# Substitutions in a minibinder against an Ecm29 N-terminal domain-containing protein

The target was the proteasome component Ecm29 N-terminal domain-containing protein from Pancrustacea.

Target sequence: MATATDELTLLERVFYRIGSAETDEQLQSAVSKFLPPVLLKLSSQQDGVRKKVMELLIHINKRIKSRPLIQLPVESLLLQYQDPAASSFVTNFTIIYIKLGYPRLPIARQAELASSLVNSLEGKPQPHQDRLANL

Starting binder: SDFARRIIDVLNEDQLEEYEEYLRDVKDTYKDIIENGLSDESRSELIMDKADMVFYLVAVVMENSGDEELMQEIFDRLLGLN

Computed backbone of the complex, before any changes:
Amino acid sequence: MATATDELTLLERVFYRIGSAETDEQLQSAVSKFLPPVLLKLSSQQDGVRKKVMELLIHINKRIKSRPLIQLPVESLLLQYQDPAASSFVTNFTIIYIKLGYPRLPIARQAELASSLVNSLEGKPQPHQDRLANL
Amino acid sequence: SDFARRIIDVLNEDQLEEYEEYLRDVKDTYKDIIENGLSDESRSELIMDKADMVFYLVAVVMENSGDEELMQEIFDRLLGLN
Repeated sequence: MATATDELTLLERVFYRIGSAETDEQLQSAVSKFLPPVLLKLSSQQDGVRKKVMELLIHINKRIKSRPLIQLPVESLLLQYQDPAASSFVTNFTIIYIKLGYPRLPIARQAELASSLVNSLEGKPQPHQDRLANL
Repeated sequence: SDFARRIIDVLNEDQLEEYEEYLRDVKDTYKDIIENGLSDESRSELIMDKADMVFYLVAVVMENSGDEELMQEIFDRLLGLN
């Protein structure tokens, strides 16, 4: 079971992995693996963990901006966004990365996800449908 | 306005200077769009500029006050992509 110190240590290791990525492939792999679980840490009850997450997300954003060809883990983020147990804080940050990643997807993947999103929205509250549909 | 005042009130002098740099990046991207038209590249840049600004402000509010309502308003008003 993770303590605050264990969580901070994990976040520091992710920070290092993101900062040390030298190629698009390395950065994409690290972002795909770590971005979804890092976003979930925004629900932490410990301000130190949430604050470290914010620092890490800002770091990740700079790396994503510098590498416009890397793919973001849009499918994993969509599953996380659709989780009804997610806090609104986690949901708000997750949709930002979906919006950043969706245009980077190959056109065929964009079409596939658009169809899937329409089919999955039928059971969602209206505010969530509006935010996601604007993709 | 009340929103702008609430944001300025939580920023110290160094943080306000940093925020103004983020705001300048957003404004520069809007100016580029107005002059050169909207493209896939400029749309993505605007989203990223706004995200950078929102993330910074939320991090500052989290550190300085923890005002959850203000953090939500920052998302709603400044990101405004929905």

All structures and effects on binding described here were computed, not measured.

## Mutant 1: M48A

M48, in the binder's helix 3, packed against target I64, K65 and L100. Replacing it with alanine left predicted affinity essentially unchanged. A48 only grazed L100, so the methionine's contacts seemed dispensable here. The starting binder remained the working design.

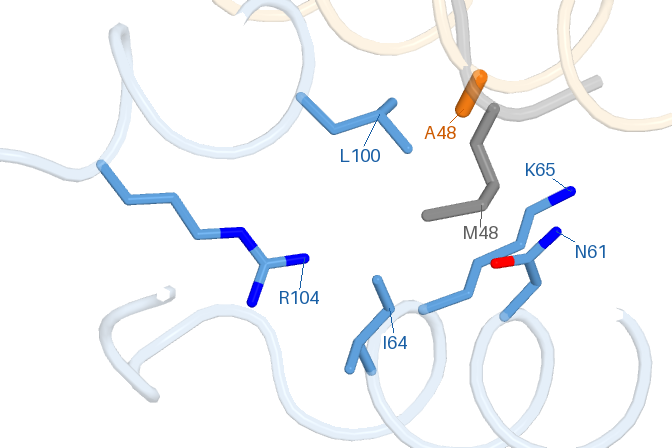
M48A near target I64, K65 and L100, with the old side chain gray, the new one orange and target residues blue. Throughout, dashed lines are the polar contacts of just the one model drawn; the text counts only contacts that most of the models share.

## Mutant 2: D52H

Binder D52, also in helix 3, formed a salt bridge with target K65. The histidine mutant came out level in the prediction and was not kept. H52 lay against target I58 and hydrogen-bonded to N61, perhaps offsetting the loss of both its own bridge and that of binder D49.

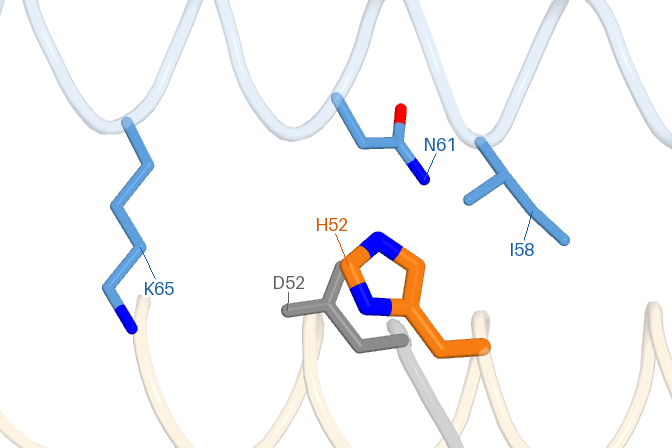
D52H with target I58, N61 and K65.

## Mutant 3: Q72I

In helix 4, binder Q72 hydrogen-bonded to target N92. Isoleucine was predicted to impair binding and was discarded. Its side chain cannot form hydrogen bonds and found no lasting contact instead, suggesting that this site suited a polar residue.

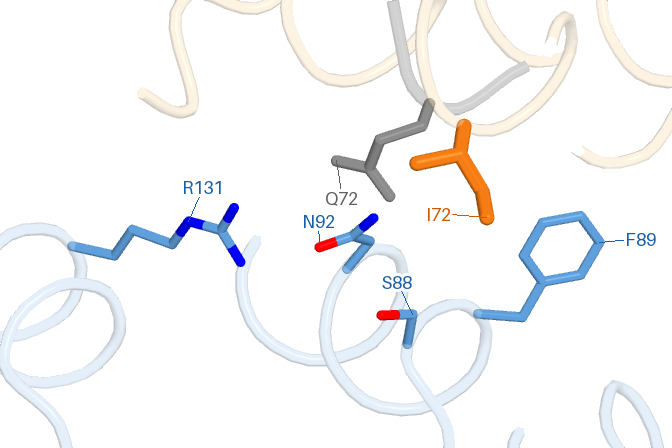
Q72I with target F89, N92 and R131.

## Mutant 4: M48S

Serine replaced the binder methionine that touched target I64, K65 and L100. Predicted affinity held steady, and M48 was retained. S48 barely reached the target, but binder I47 and A51 settled against target K99 and L100, respectively, possibly compensating.

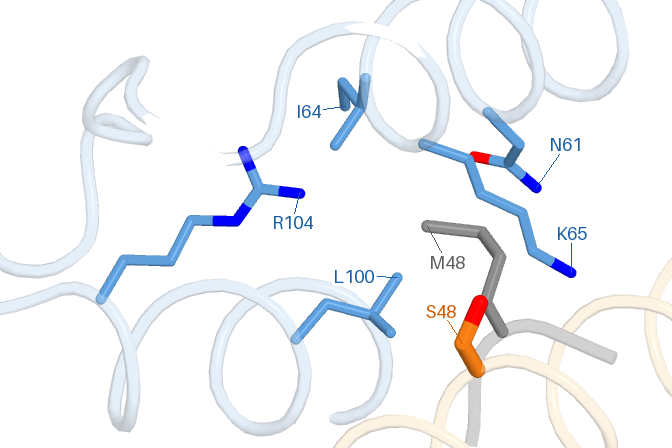
M48S with target I64, K65 and L100.

## Mutant 5: E63P

Binder E63, in helix 3, rested against target K51. The proline mutant came out behind in the prediction and was dropped. P63 made no stable contact, and binder A59 lost target M54. Proline lacks a backbone NH and may have distorted the helix.

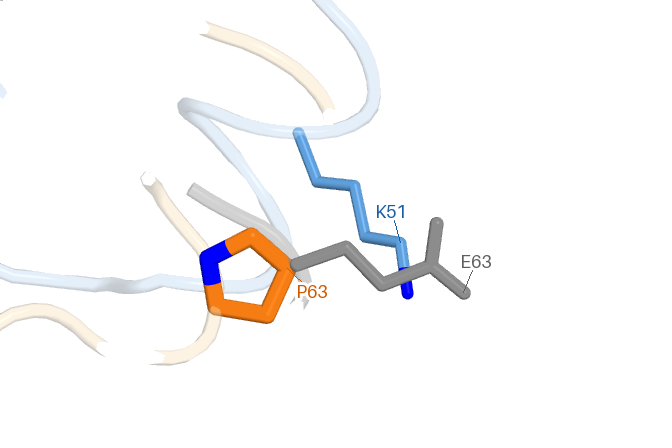
E63P with target K51.

## Mutant 6: E63D/L81E

Besides shortening the binder glutamate beside target K51, this mutant replaced loop residue L81, which touched target K99 and hydrogen-bonded to it through the backbone. The pair had no clear effect on predicted binding and was not adopted. D63 formed a salt bridge with K51, while E81 left K99 for target N134. A gain and a loss may have cancelled.

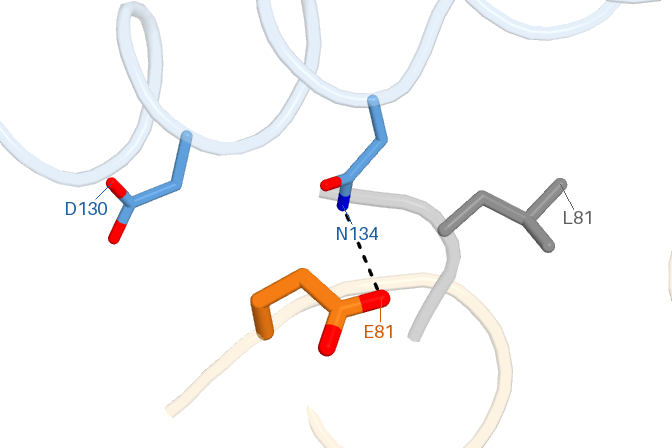
L81E with target D130 and N134, the old binder overlaid on the new pose.

## Mutant 7: F55Y/M71D

Binder F55, in helix 3, sat among target L57, I58, N61, F93, I96 and Y97, while M71, in helix 4, touched target F89. Predicted affinity decreased with the two substitutions, and neither was kept. No reliable pose emerged. A charge beside an aromatic ring could be costly, but this mutant could not separate the two effects.

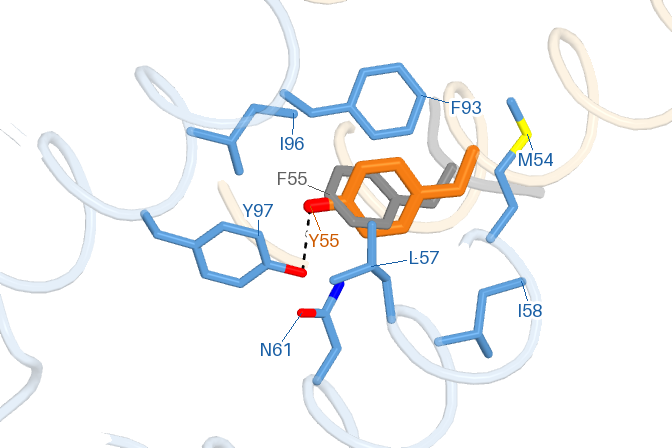
F55Y with target L57, I58, N61, F93, I96 and Y97.

## Mutant 8: A51L

Binder A51, in helix 3, only brushed target I96. Leucine was predicted to impair binding, so alanine stayed. L51 reached target I96 and L100, but binder M62 lost target F89. The added bulk may have shifted the helix.

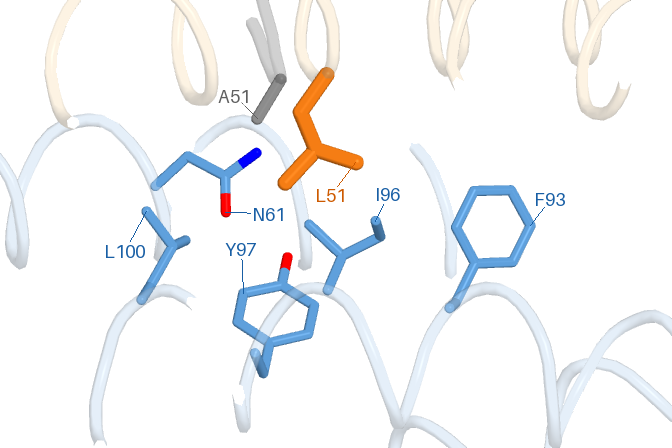
A51L with target I96 and L100.

## Mutant 9: F55L/E68F

This mutant changed binder F55, in the largely hydrophobic pocket around target F93, and E68, in helix 4, which formed a salt bridge with target R50. It came out behind in the prediction and was set aside. L55 touched target M54, L57, I58 and F93 but not I96 or Y97, and F68 traded the bridge for packing on target F89. Binder Q72 also lost its hydrogen bond. Either substitution could have been responsible.

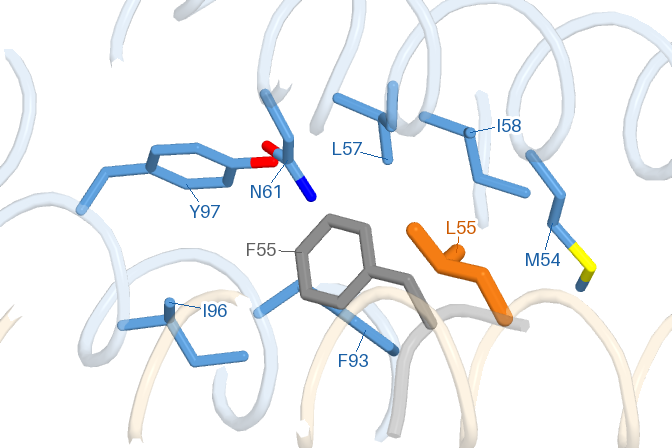
F55L with target M54, L57, I58, F93, I96 and Y97.

## Mutant 10: M48D

Aspartate took the place of binder M48 beside target I64, K65 and L100. Predicted affinity hardly moved, and the working design stood. D48 formed no bridge with K65, and binder D49 lost its own. Like alanine and serine, this short residue was tolerated while making little contact.

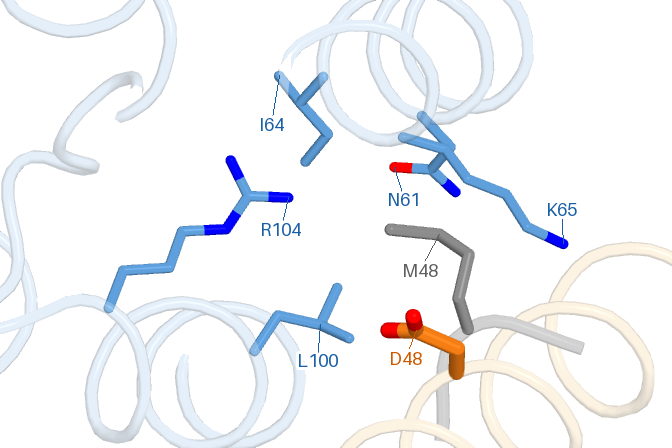
M48D with target I64, K65 and L100.

## Mutant 11: M62F/Q72K

Binder M62, in helix 3, lay against target R50, M54 and F89, and Q72 hydrogen-bonded to target N92. Together the substitutions were predicted to impair binding severely and were rejected. The complex could not be modelled with confidence. A rigid ring might have fitted poorly, or lysine might have replaced the amide badly.

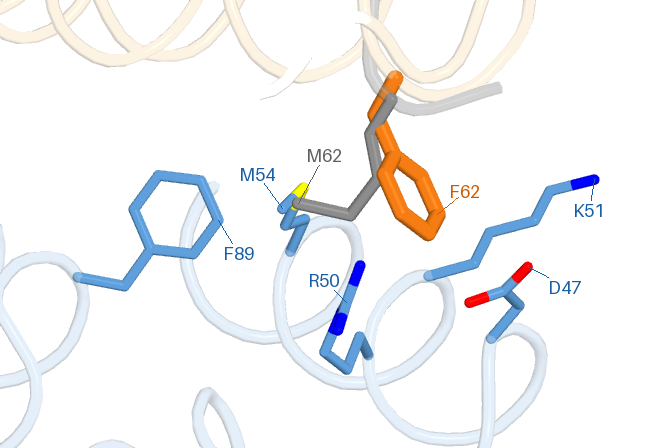
M62F with target R50, K51, M54 and F89.

## Mutant 12: E63K

This substitution reversed the charge of the binder residue touching target K51. The mutant came out about even in the prediction and was not carried forward. K63 scarcely met K51, so the like charges may have stayed apart in this pose.

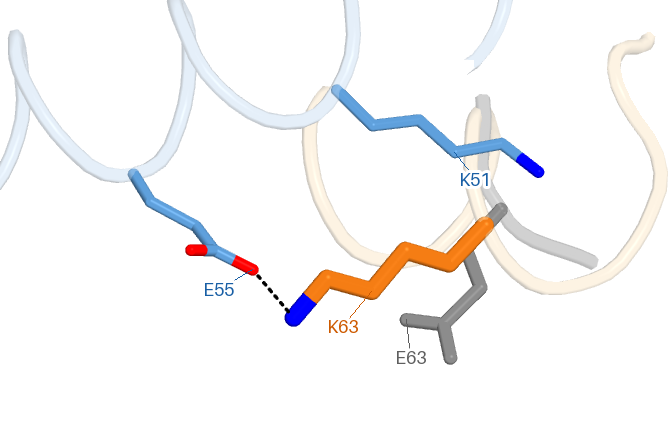
E63K with target K51 and E55.

## Mutant 13: L79M

Binder L79, in helix 4, packed against target I96. With methionine, predicted affinity increased, and this mutant became the working design. M79 kept the same partner, while binder L81 gained target N92 and binder M62 lost target F89. The flexible side chain may have fitted better, though the contacts gave no clear explanation.

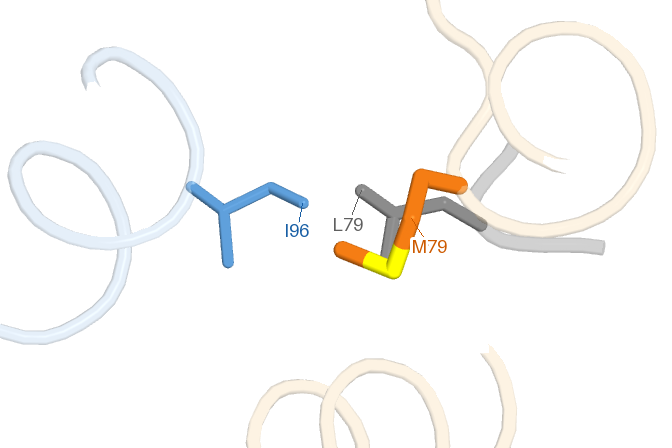
L79M with target I96.

## Mutant 14: F55Y

In the working design, binder F55 touched target L57, N61, F93, I96 and Y97. Tyrosine was predicted to improve binding and was carried forward with M79. Y55 added packing on target M54 and I58 and a hydrogen bond to Y97, while binder D52 switched from target K65 to N61. The hydroxyl probably helped by finding a polar partner in the pocket. This cast suspicion on M71D in mutant 7, although the backgrounds differed.

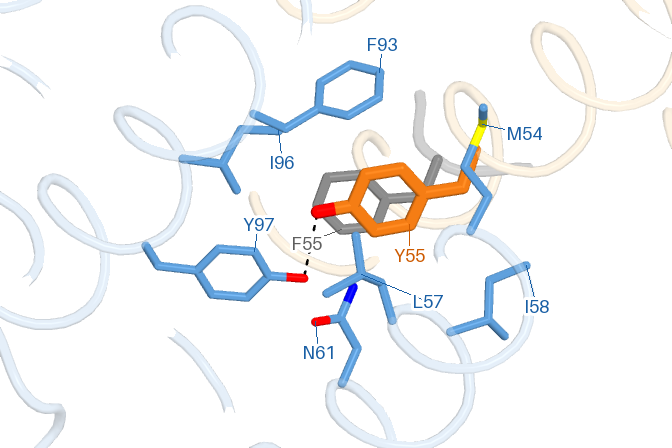
F55Y with target M54, L57, I58, F93, I96 and Y97.

## Mutant 15: S44M

Binder S44, in helix 3, made only glancing contact with target L100. The methionine mutant came out behind in the prediction and was discarded. M44 packed on L100, but binder V54 lost target F93. As with A51L, more bulk near L100 may have unsettled packing elsewhere.

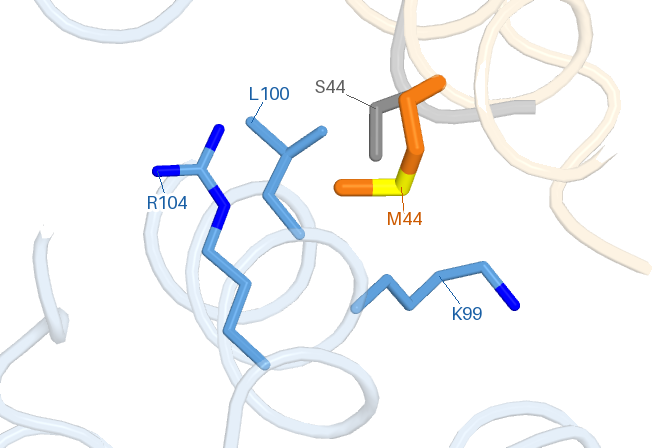
S44M with target K99, L100 and R104.

## Mutant 16: M48Q

Binder M48 now touched target N61, I64, K65 and L100. Predicted affinity decreased sharply with glutamine, so methionine stayed. Q48 hydrogen-bonded to the backbone of N61 and still met K65 and L100, while binder V54 lost target F93. Unlike the short replacements, glutamine may have carried a polar group too far into the interface, but the changed background could also have mattered.

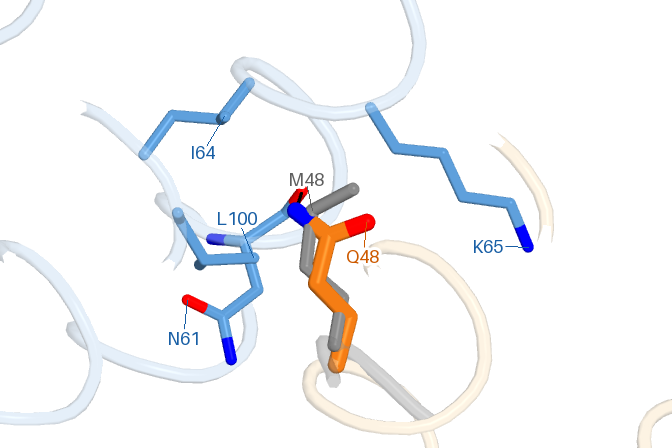
M48Q with target N61, I64, K65 and L100.

## Mutant 17: E63K

The charge reversal was repeated in the working design containing Y55 and M79, where binder E63 only skimmed target K51. This time it was predicted to impair binding greatly and was dropped. K63 also skimmed K51, and binder E45 gained target K65. Repulsion was conceivable, but the contacts did not explain the contrast with mutant 12.

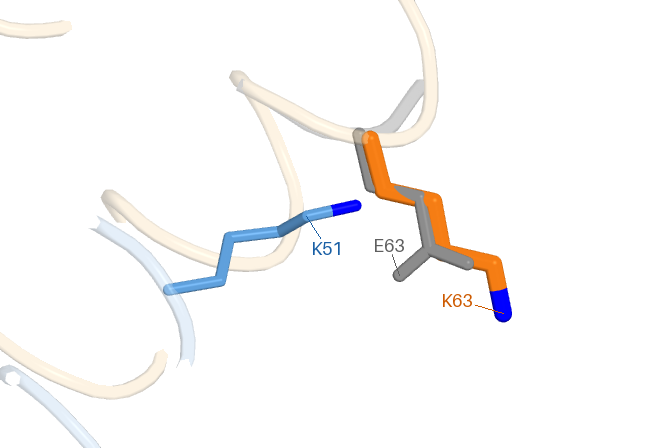
E63K with target K51.

## Mutant 18: L16R/Y55T

Binder L16, in helix 2, had no regular target contact, whereas Y55 filled the pocket and hydrogen-bonded to target Y97. The double mutant came out far ahead in the prediction and became the working design. R16 likewise stayed off the target. T55 packed on target L57, I58 and F93 and hydrogen-bonded to N61. Binder D52 regained its bridge to target K65, and binder I47 and A51 met target K99 and L100, respectively. The smaller residue may have let helix 3 seat better, but an indirect contribution from R16 could not be excluded.

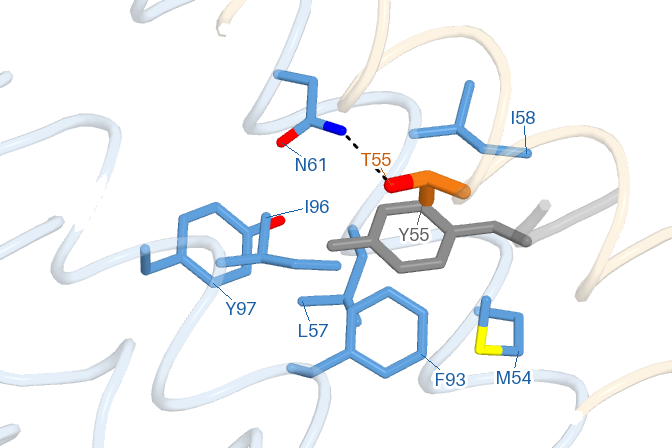
Y55T with target L57, I58, N61, F93 and Y97.

## Mutant 19: V54A

Binder V54, in helix 3, lightly touched target I96. Alanine made no appreciable difference to predicted affinity and was not kept. A54 had no persistent contact, while the backbone of binder G80 gained a hydrogen bond to target N134. Valine apparently contributed little in this pose.

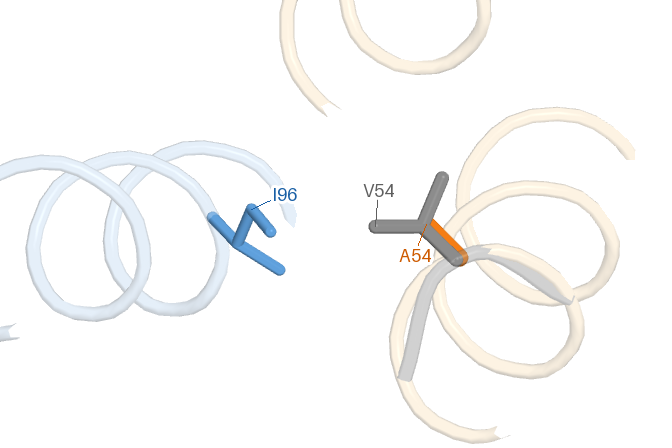
V54A with target I96.

## What the predictions favored

The best design was mutant 18, which differed from the start by L16R/F55T/L79M. It came out far ahead of the starting binder in the prediction, with a confidently modelled interface.

Final binder: SDFARRIIDVLNEDQREEYEEYLRDVKDTYKDIIENGLSDESRSELIMDKADMVTYLVAVVMENSGDEELMQEIFDRLMGLN

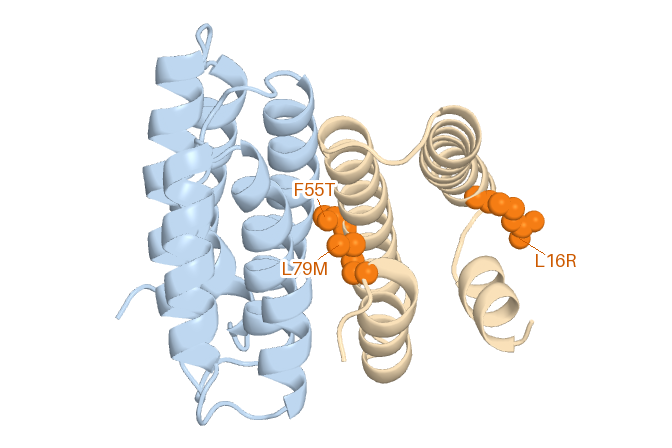
The final complex, with the target pale blue, the binder pale orange and side chains differing from the start as orange spheres.

The predictions favored a hydrophobic face on binder helices 3 and 4. Binder V58, A59 and M62 covered target M54, binder M71 and F75 met target F89, and F75, M79 and L81 gathered around target I96. Methionine was preferred to leucine at binder position 79. Position 55 did best with a side chain combining packing and a hydroxyl: tyrosine bonded to target Y97 or, in the company of R16, threonine bonded to target N61.

Polar contacts completed the favored interface. Binder Q72 supplied an amide for target N92, acidic D49 and D52 paired with target K65, and E63 paired with target K51, although histidine was tolerated at 52. Binder position 48 accepted short residues in the starting background.

The predictions argued against bulky residues at binder positions 44 and 51, glutamine at 48, isoleucine at 72, and proline or, depending on background, lysine at 63. M71D, E68F, M62F and Q72K appeared only in disfavored pairs, so their individual costs remained uncertain.